How does a binder grip a surface crowded with charge? On the UPF0102 protein PKOR_05530 from Bacteroidota, the site mixes glutamates with a few hydrophobic and basic side chains, spread over helix, strand and loop. Covering a charged group strips away its water, a cost the interface has to repay.

The target sequence is: MASQIRKHLHTGQLGENHAAAYLQQKGYTVLQQNYRYKRAEVDIIARKADLLVFVEVKTRTSNNYGYPEEAVNSKKEEMLLSAAEEYILQEEWQHEVRFDIISVTLTSPPEIHHIEDAFY

The binder is a nanobody (VHH), which starts as: DVQLVESGGGLVQAGGSLRLSCAASGFTISDYNMYWGRQAPGKGREWVSDIWSNENKTYYASSVKGRFTISRDNAKNTLYLQMNNLKPEDTALYYCVKIDYTGRTAYAVWGQGTQVTVSS

Predicted structure:
């Protein structure tokens, strides 16, 4: 009886796993993946000392394509902030926060591009 | 500089209604997500409702959904909580909340609260 390989592991989930491993190698503690509040979500929530980081992960299979930035980024930023504020209130966090983008290109080995403080 | 002042609490019989107000100063209320919380005697803080800065999306704790309505009047820089069909369990100190930032440090700003007491 052949077991099915998990074919439903999407490109996005692979990218998030690589981003989480990258953050751990850089000394972050990954607190949550796929955190959801209402209709908003945060791909990764991580901490390094007194810095709490909310991460958007973008995954692609090649380096030559991206998504349009304008309206999608603005609405996504508002939704990310709303989910992040719920997390801050729940955890009673009173230290520095940062919003990052991690781009993962699924090459061999994966290529990681970490943009710190991406929404300022 | 940021201040939140709640009013409109009082003593009411079960089944009654109250409208709470939160007058904001030091910031423009429409630019921020705003929150109502409450603290019953001898208990921790409980999240009640929020209204998001984008599109005025609103959300409610399951215990108050269908009975409470959050809103704001941007011209008066004031947040409201309309509470209908009040139950003794709703007895609490009600306060509005905003996340404030000093540089990148986040922290909650609370009003002093307004007492709601629901008699059976």
């Amino acid at each position: 009886m052949a077991s099915q390989i998990r074919k439903h592991l999407h490109t996005g989930q692979l990218g998030e796993n690589h981003a989480a491993a990258y953050l751990q190698q850089k000394g972050y503690t990954v607190l949550q993946q796929n955190y959801r509040y209402k209709r908003a979500e945060v791909d990764i929530i991580a901490r390094k000392a007194d810095l709490l980081v909310f991460v958007e992960v973008k995954t692609r299979t090649s380096n030559n394509y991206g998504y349009p930035e304008e309206a999608v980024n603005s609405k996504k930023e508002e939704m990310l902030l709303s989910a992040a504020e719920e997390y801050i209130l729940q955890e009673e966090w009173q230290h520095e926060v940062r919003f990052d983008i991690i781009s993962v290109t699924l090459t061999s080995p994966p290529e990681i591009h970490h943009i710190e403080d991406a929404f300022y | 500089d940021v201040q939140l002042v709640e009013s409109g609490g009082g003593l009411v019989q079960a089944g009654g209604s109250l409208r709470l107000s939160c007058a904001a100063s030091g910031f423009t209320i429409s630019d921020y997500n705003m929150y109502w919380g409450r603290q019953a005697p001898g208990k921790g803080r409980e999240w009640v409702s929020d209204i998001w800065s984008n599109e005025n999306k609103t959300y409610y704790a399951s215990s108050v959904k269908g009975r409470f309505t959050i809103s704001r009047d941007n011209a008066k820089n004031t947040l409201y909580l309309q509470m209908n069909n009040l139950k003794p369990e709703d007895t609490a100190l009600y306060y509005c909340v905003k996340i404030d930032y000093t540089g990148r440090t986040a922290y909650a700003v609370w009003g002093q609260g307004t007492q709601v007491t629901v008699s059976s």

All structures and binding outcomes here are computational estimates, and none has been measured. Numbering runs sequentially along each chain, without an antibody scheme, and residues belong to the binder unless marked as the target's. Each design is made from, and compared with, the best so far, called the working design.

## Design 1: positions 50, 99, 105 and 106

The mutations are D to A at position 50, I to M at 99, T to S at 105 and A to Q at 106. D50 hydrogen-bonds to target Y37, while the other three, all in CDR3, cover target E85, I88, L89 and H95. Set against the working design, the variant is predicted to bind more weakly. It has no reliable modelled placement, and no single mutation can be blamed.

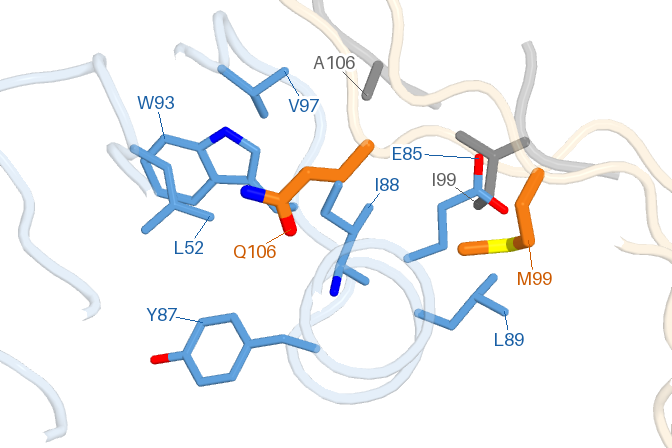
A to Q at 106 and I to M at 99 are overlaid on the earlier pose, with old side chains gray, new ones orange and target residues, including E85, I88 and L89, blue. The close-ups each come from a single predicted structure, whose polar contacts are dashed; only those that persist from model to model count as bonds in the text.

## Design 2: position 106

A to E at position 106 replaces a residue that rests on target I88 and shares a backbone hydrogen bond with target H95. In the computational screen, this weakens binding. Glutamate is probably too large and too charged for a spot against a hydrophobic side chain.

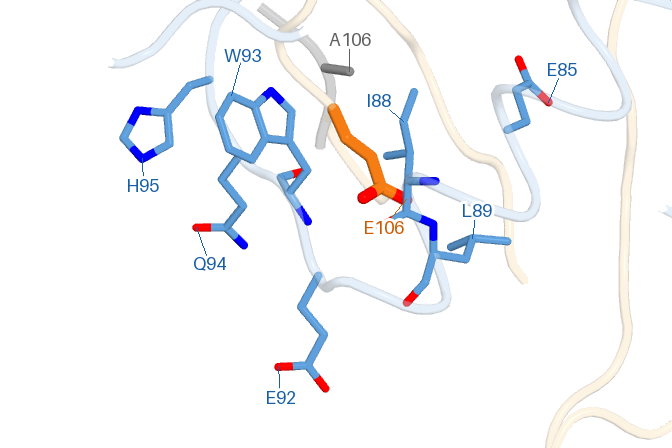
A to E at 106 is overlaid on the earlier pose near target I88, L89 and H95.

## Design 3: position 104

The mutation is R to Y at position 104. R104 lies against target E96, pairs backbones with target V97 and forms a salt bridge with target D117. Following this change, the binder is expected to hold less tightly. The likely cost is the salt bridge, which neutral tyrosine cannot make.

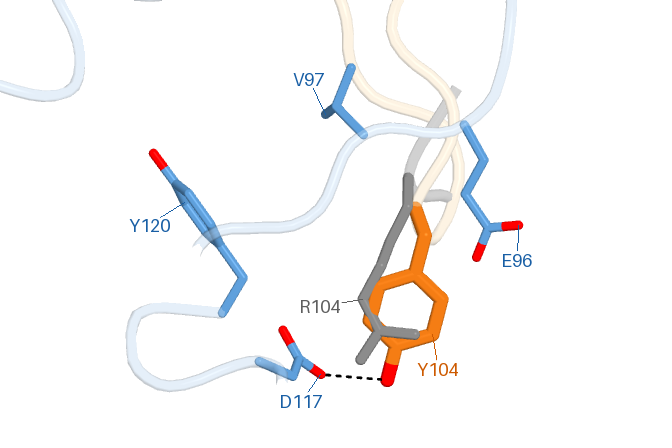
R to Y at 104 appears with target E96, V97 and D117.

## Design 4: positions 35, 52, 54 and 59

This design combines Y to L at position 35, W to Y at 52, N to H at 54 and Y to E at 59. Y35 and N54 hydrogen-bond to target E85 and E78 respectively, while W52 and Y59 touch target S82 and K38. From what the model says, the set likely diminishes binding. Without a dependable pose, the cause stays open.

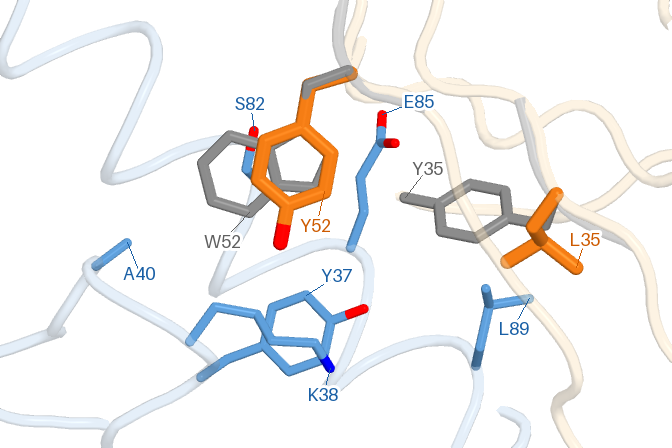
W to Y at 52 and Y to L at 35 are overlaid on the earlier pose near target S82, E85 and L89.

## Design 5: positions 33, 54, 99 and 101

Here we have N to D at position 33, N to V at 54, I to L at 99 and Y to H at 101. N33, I99 and Y101 all contact target E85, and N54 contacts target E78. What these mutations do, in the prediction, is reduce binding. D33 may repel target E85, though its effect is not isolated.

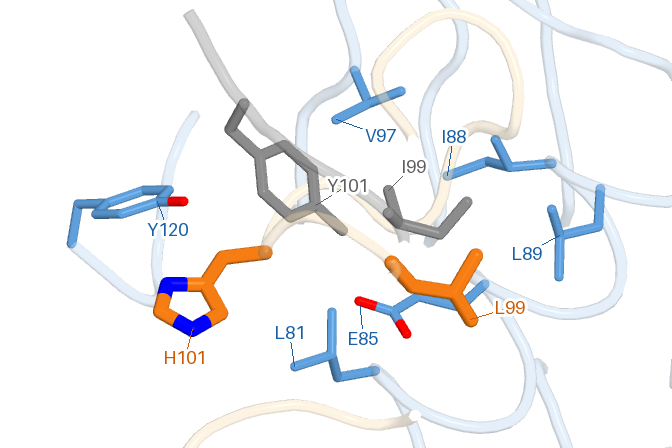
Y to H at 101 and I to L at 99 are overlaid on the earlier pose near target E85, I88 and L89.

## Design 6: position 53

S to R at position 53 changes a CDR2 residue with no lasting target contact. Compared with the working design, the variant is predicted to bind tighter, and it takes over that role. R53 forms a salt bridge with target E78. The charges match, but that alone does not show that the bridge causes the gain.

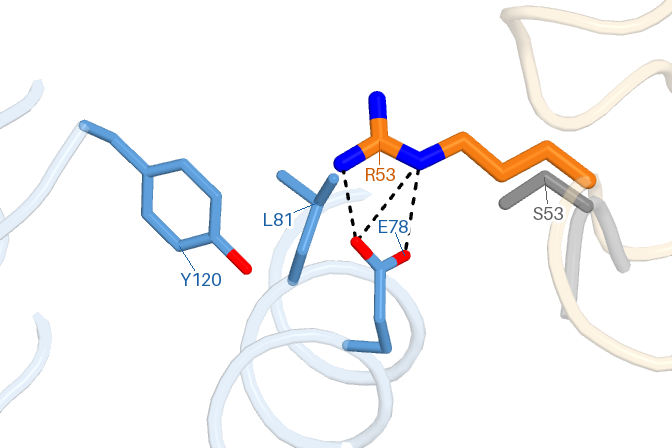
S to R at 53 appears with target E78, L81 and Y120.

## Design 7: position 53

R to G at position 53 removes the side chain paired with target E78. The screen predicts roughly unchanged binding, so R53 stays. Glycine makes no persistent contact, which suggests that the bridge is dispensable. Perhaps losing serine is what matters, but the contacts do not explain it.

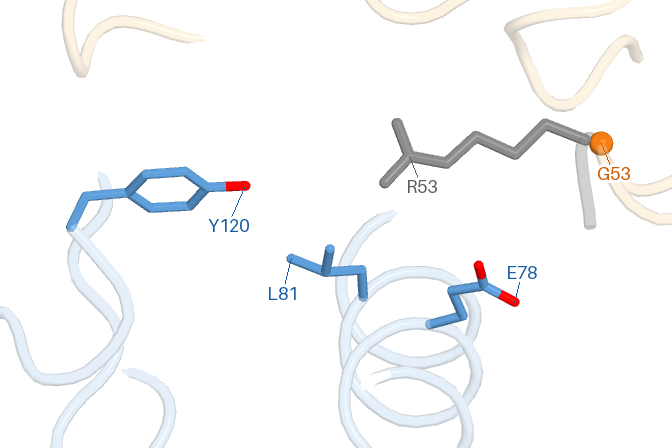
R to G at 53 appears with target E78, L81 and Y120.

## Design 8: positions 53, 59, 104 and 106

The mutations are R to W at position 53, Y to Q at 59, R to Y at 104 and A to E at 106. The old residues' partners include target E78, K38, D117 and I88, in that order. After these changes, the binder is expected to hold far less tightly. The last two mutations are each unfavorable alone and plausibly contribute here.

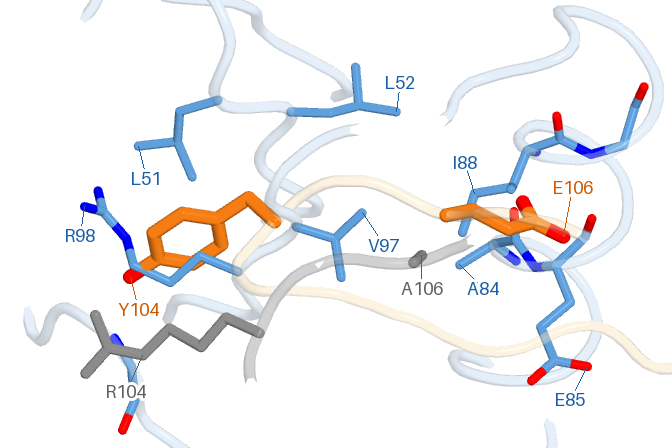
R to Y at 104 and A to E at 106 are overlaid on the earlier pose near target I88, V97 and D117.

## Design 9: position 54

N to S at position 54 shortens a side chain lying against target E78. According to the model, this likely has little effect, and N54 is retained. Serine touches the same glutamate, so the two small polar residues seem interchangeable.

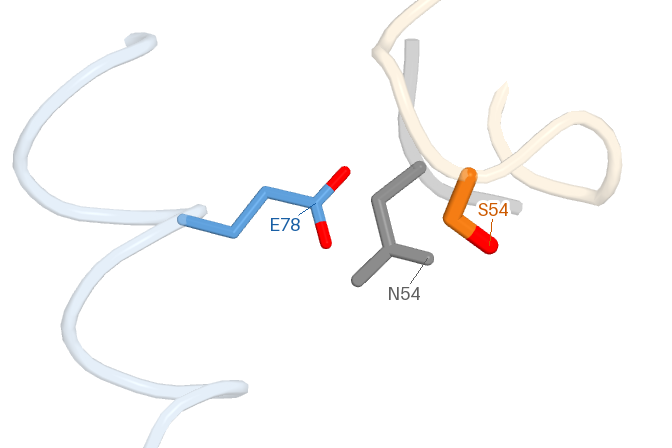
N to S at 54 appears beside target E78.

## Design 10: positions 97 and 104

V to Y at position 97 comes with R to F at 104. The binder's V97 only grazes target L89, while R104 pairs with target D117. The computed effect is a large drop in binding. Phenylalanine cannot keep the salt bridge, and tyrosine may add crowding, but their shares are unknown.

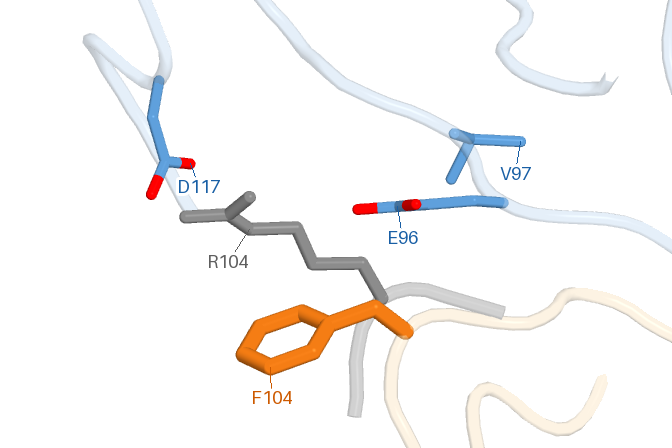
R to F at 104 appears with target E96, V97 and D117.

## Design 11: position 101

Y to K at position 101 replaces a residue that hydrogen-bonds to target E85 and leans on target V97. Next to the working design, the variant is predicted to bind far more weakly. A charge opposite to the glutamate's is apparently no substitute for tyrosine's ring and well-placed hydroxyl.

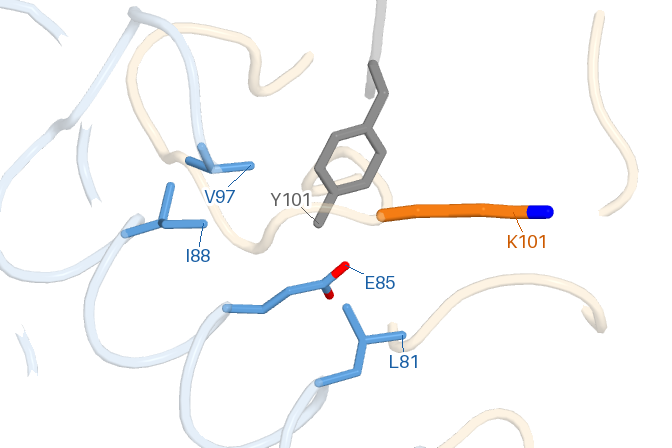
Y to K at 101 is overlaid on the earlier pose near target L81, E85 and V97.

## Design 12: positions 50, 53, 99 and 101

This design makes D to F at position 50, R to M at 53, I to Y at 99 and Y to N at 101. D50 bonds to target Y37 and R53 to target E78, while I99 and Y101 meet target E85. In the screen, predicted binding weakens sharply. Losing the Y101 ring is one suspect, and added bulk at 50 and 99 is another.

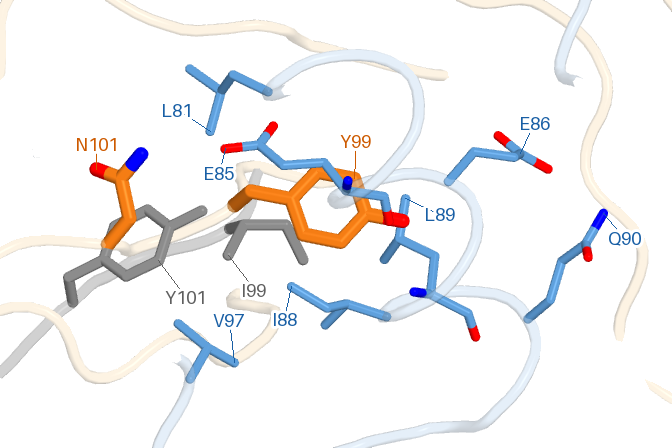
I to Y at 99 and Y to N at 101 are overlaid on the earlier pose near target E85, I88 and L89.

## Design 13: positions 33 and 35

N to S at position 33 joins Y to L at 35. N33 hydrogen-bonds to target S82, and Y35 bonds to target E85 while covering target L89. With both changes, the binder is expected to hold much less tightly. The shorter side chains may fail to reach the target helix.

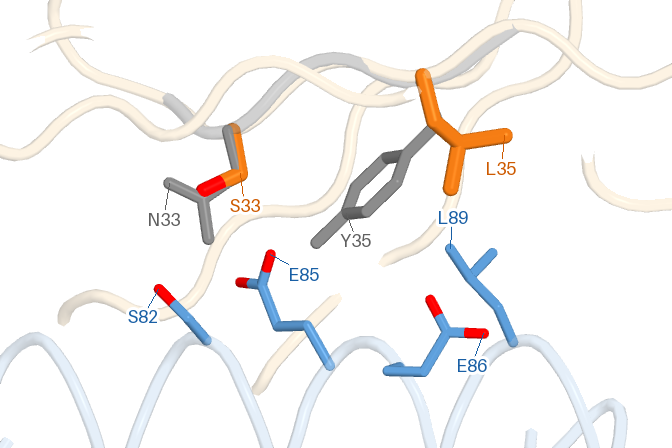
Y to L at 35 and N to S at 33 are overlaid on the earlier pose near target S82, E85 and L89.

## Design 14: position 54

N to I at position 54 puts a hydrophobic side chain where asparagine touches target E78. The model says this likely enhances binding, and the mutation is carried forward. I54 nestles against target K75, E78 and M79. Elsewhere, W47 gains contact with target L89, and K57 with target M79. Lysine and glutamate have nonpolar stems, which together with methionine probably make a good seat for isoleucine.

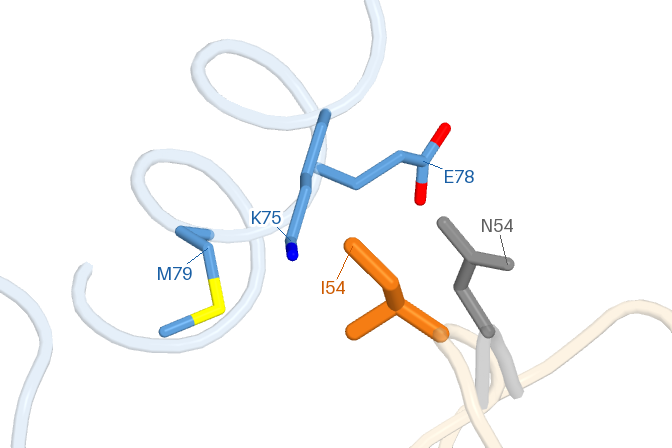
N to I at 54 appears with target K75, E78 and M79.

## Design 15: positions 52 and 99

The mutations are W to L at position 52 and I to V at 99. W52 now spans target Y37, A40, M79 and S82, and I99 touches target E85 and L89. What the pair does is boost predicted binding, so both join the working design.

L52 keeps only target S82, while V99 adds target I88 and Y35 adds target E86. Hydrogen bonds from N33 to target S82 and from D50 to target Y37 disappear, as does I54's contact with target K75. Smaller side chains may let the helix settle more snugly, though neither mutation can be credited alone.

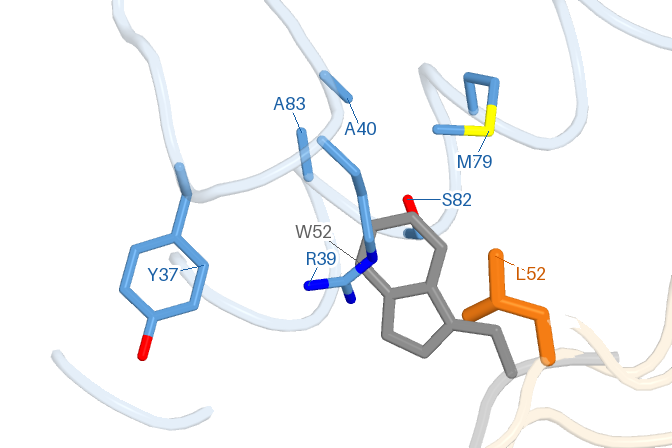
W to L at 52 appears with target Y37, A40, M79 and S82.

## Design 16: position 50

D to Y at position 50 removes a negative charge lying close to target E86. Relative to the working design, modelled binding is weaker. Y50 reaches target Y37 and K38, but Y35 loses target E86 and L52 loses target S82. The ring may wedge its neighbors away from the helix, outweighing any relief of repulsion.

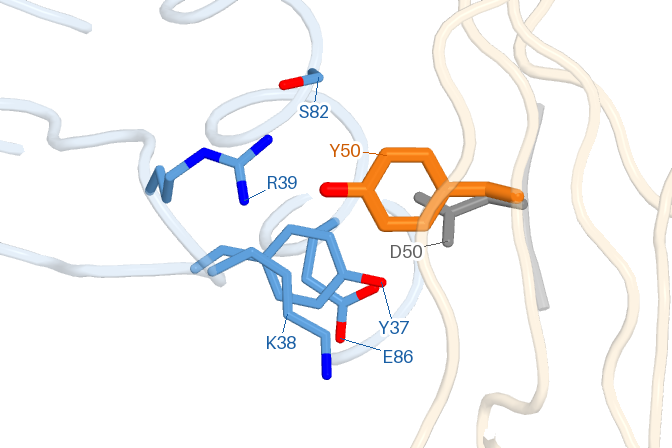
D to Y at 50 appears with target Y37, K38 and E86.

## Design 17: positions 35, 57, 104 and 105

This design combines Y to F at position 35, K to I at 57, R to K at 104 and T to I at 105. Y35 hydrogen-bonds to target E85, K57 sits near the like-charged target K75, R104 pairs with target D117, and T105 touches target H95. The screen predicts stronger binding, and all four are kept.

F35 gives up the hydrogen bond but lies against target E85, E86 and L89. I57 just brushes target K75 and M79, while K104 and I105 preserve their predecessors' contacts. Reduced repulsion and more nonpolar packing could each help, but their effects cannot be separated.

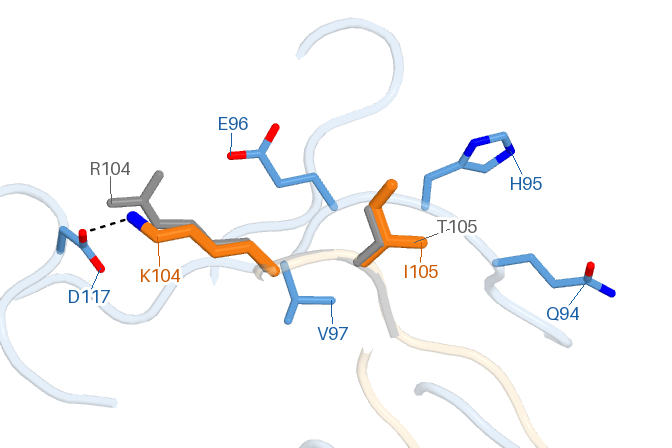
R to K at 104 and T to I at 105 appear with target H95, E96, V97 and D117.

## Design 18: position 29

I to V at position 29 trims a CDR1 residue that has no regular partner on the target. Afterward, the binder is expected to hold about as tightly, and I29 stays. Valine also stands clear of the target, which probably explains the indifference.

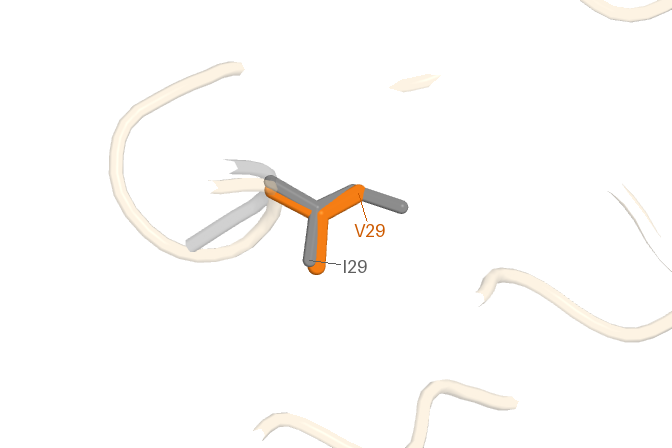
I to V at 29 appears with no target residue close enough to draw.

## Design 19: position 59

Y to K at position 59 replaces a ring resting on target K38. By the model's account, this likely diminishes binding greatly. No trustworthy pose emerges, but lysine plausibly sacrifices the packing and repels target K38.

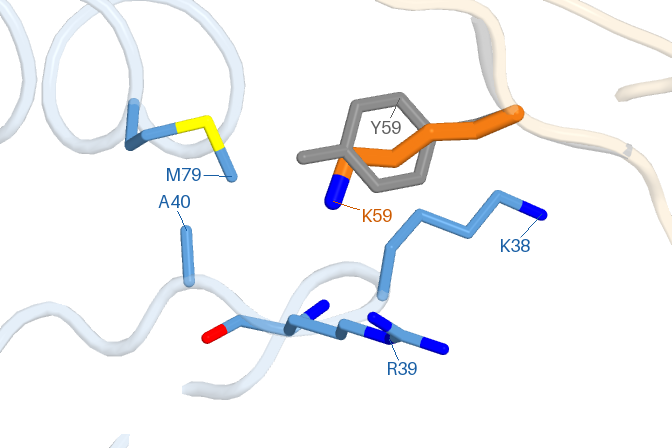
Y to K at 59 is overlaid on the earlier pose near target K38 and R39.

## What this target wants

The overall best is design 17: DVQLVESGGGLVQAGGSLRLSCAASGFTISDYNMFWGRQAPGKGREWVSDILRIENITYYASSVKGRFTISRDNAKNTLYLQMNNLKPEDTALYYCVKVDYTGKIAYAVWGQGTQVTVSS

It differs from the start by F35, L52, R53, I54, I57, V99, K104 and I105. It is predicted to bind far better, with moderate confidence in the modelled interface.

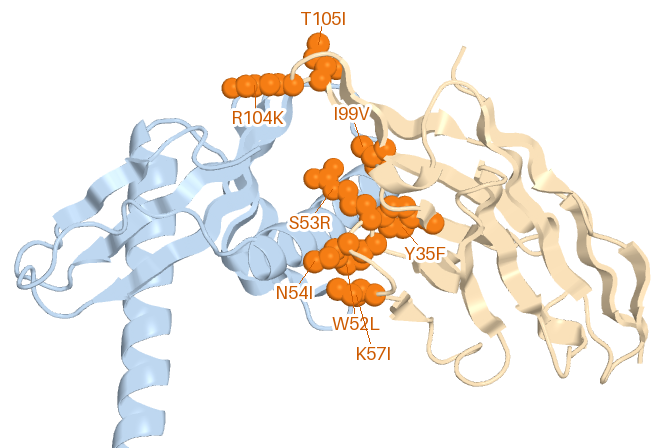
The final complex shows the target in pale blue and the binder in pale orange, with side chains that differ from the start as orange spheres.

The predictions favor nonpolar packing along the target helix, despite its charge. F35 and a compact V99 cover the area around target E85 and L89, with W47 and the binder's V97 also meeting that leucine. L52 and I54 rest on target S82 and E78, while N33 and Y101 hydrogen-bond to target E85.

In CDR3, they favor backbone pairing with target H95 and V97, a positive side chain at 104 for target D117, and a small one at 106. Tyrosine suits 59, against target K38. Salt bridges also join R45 to target E92 and R53 to target E78, though the first is untested and the second looks optional.

The predictions argue against lysine at 59 or 101, an aromatic ring at 50 or 104, and glutamate at 106. On this surface, a nearby opposite charge seems too little reason to give up a side chain that already fits.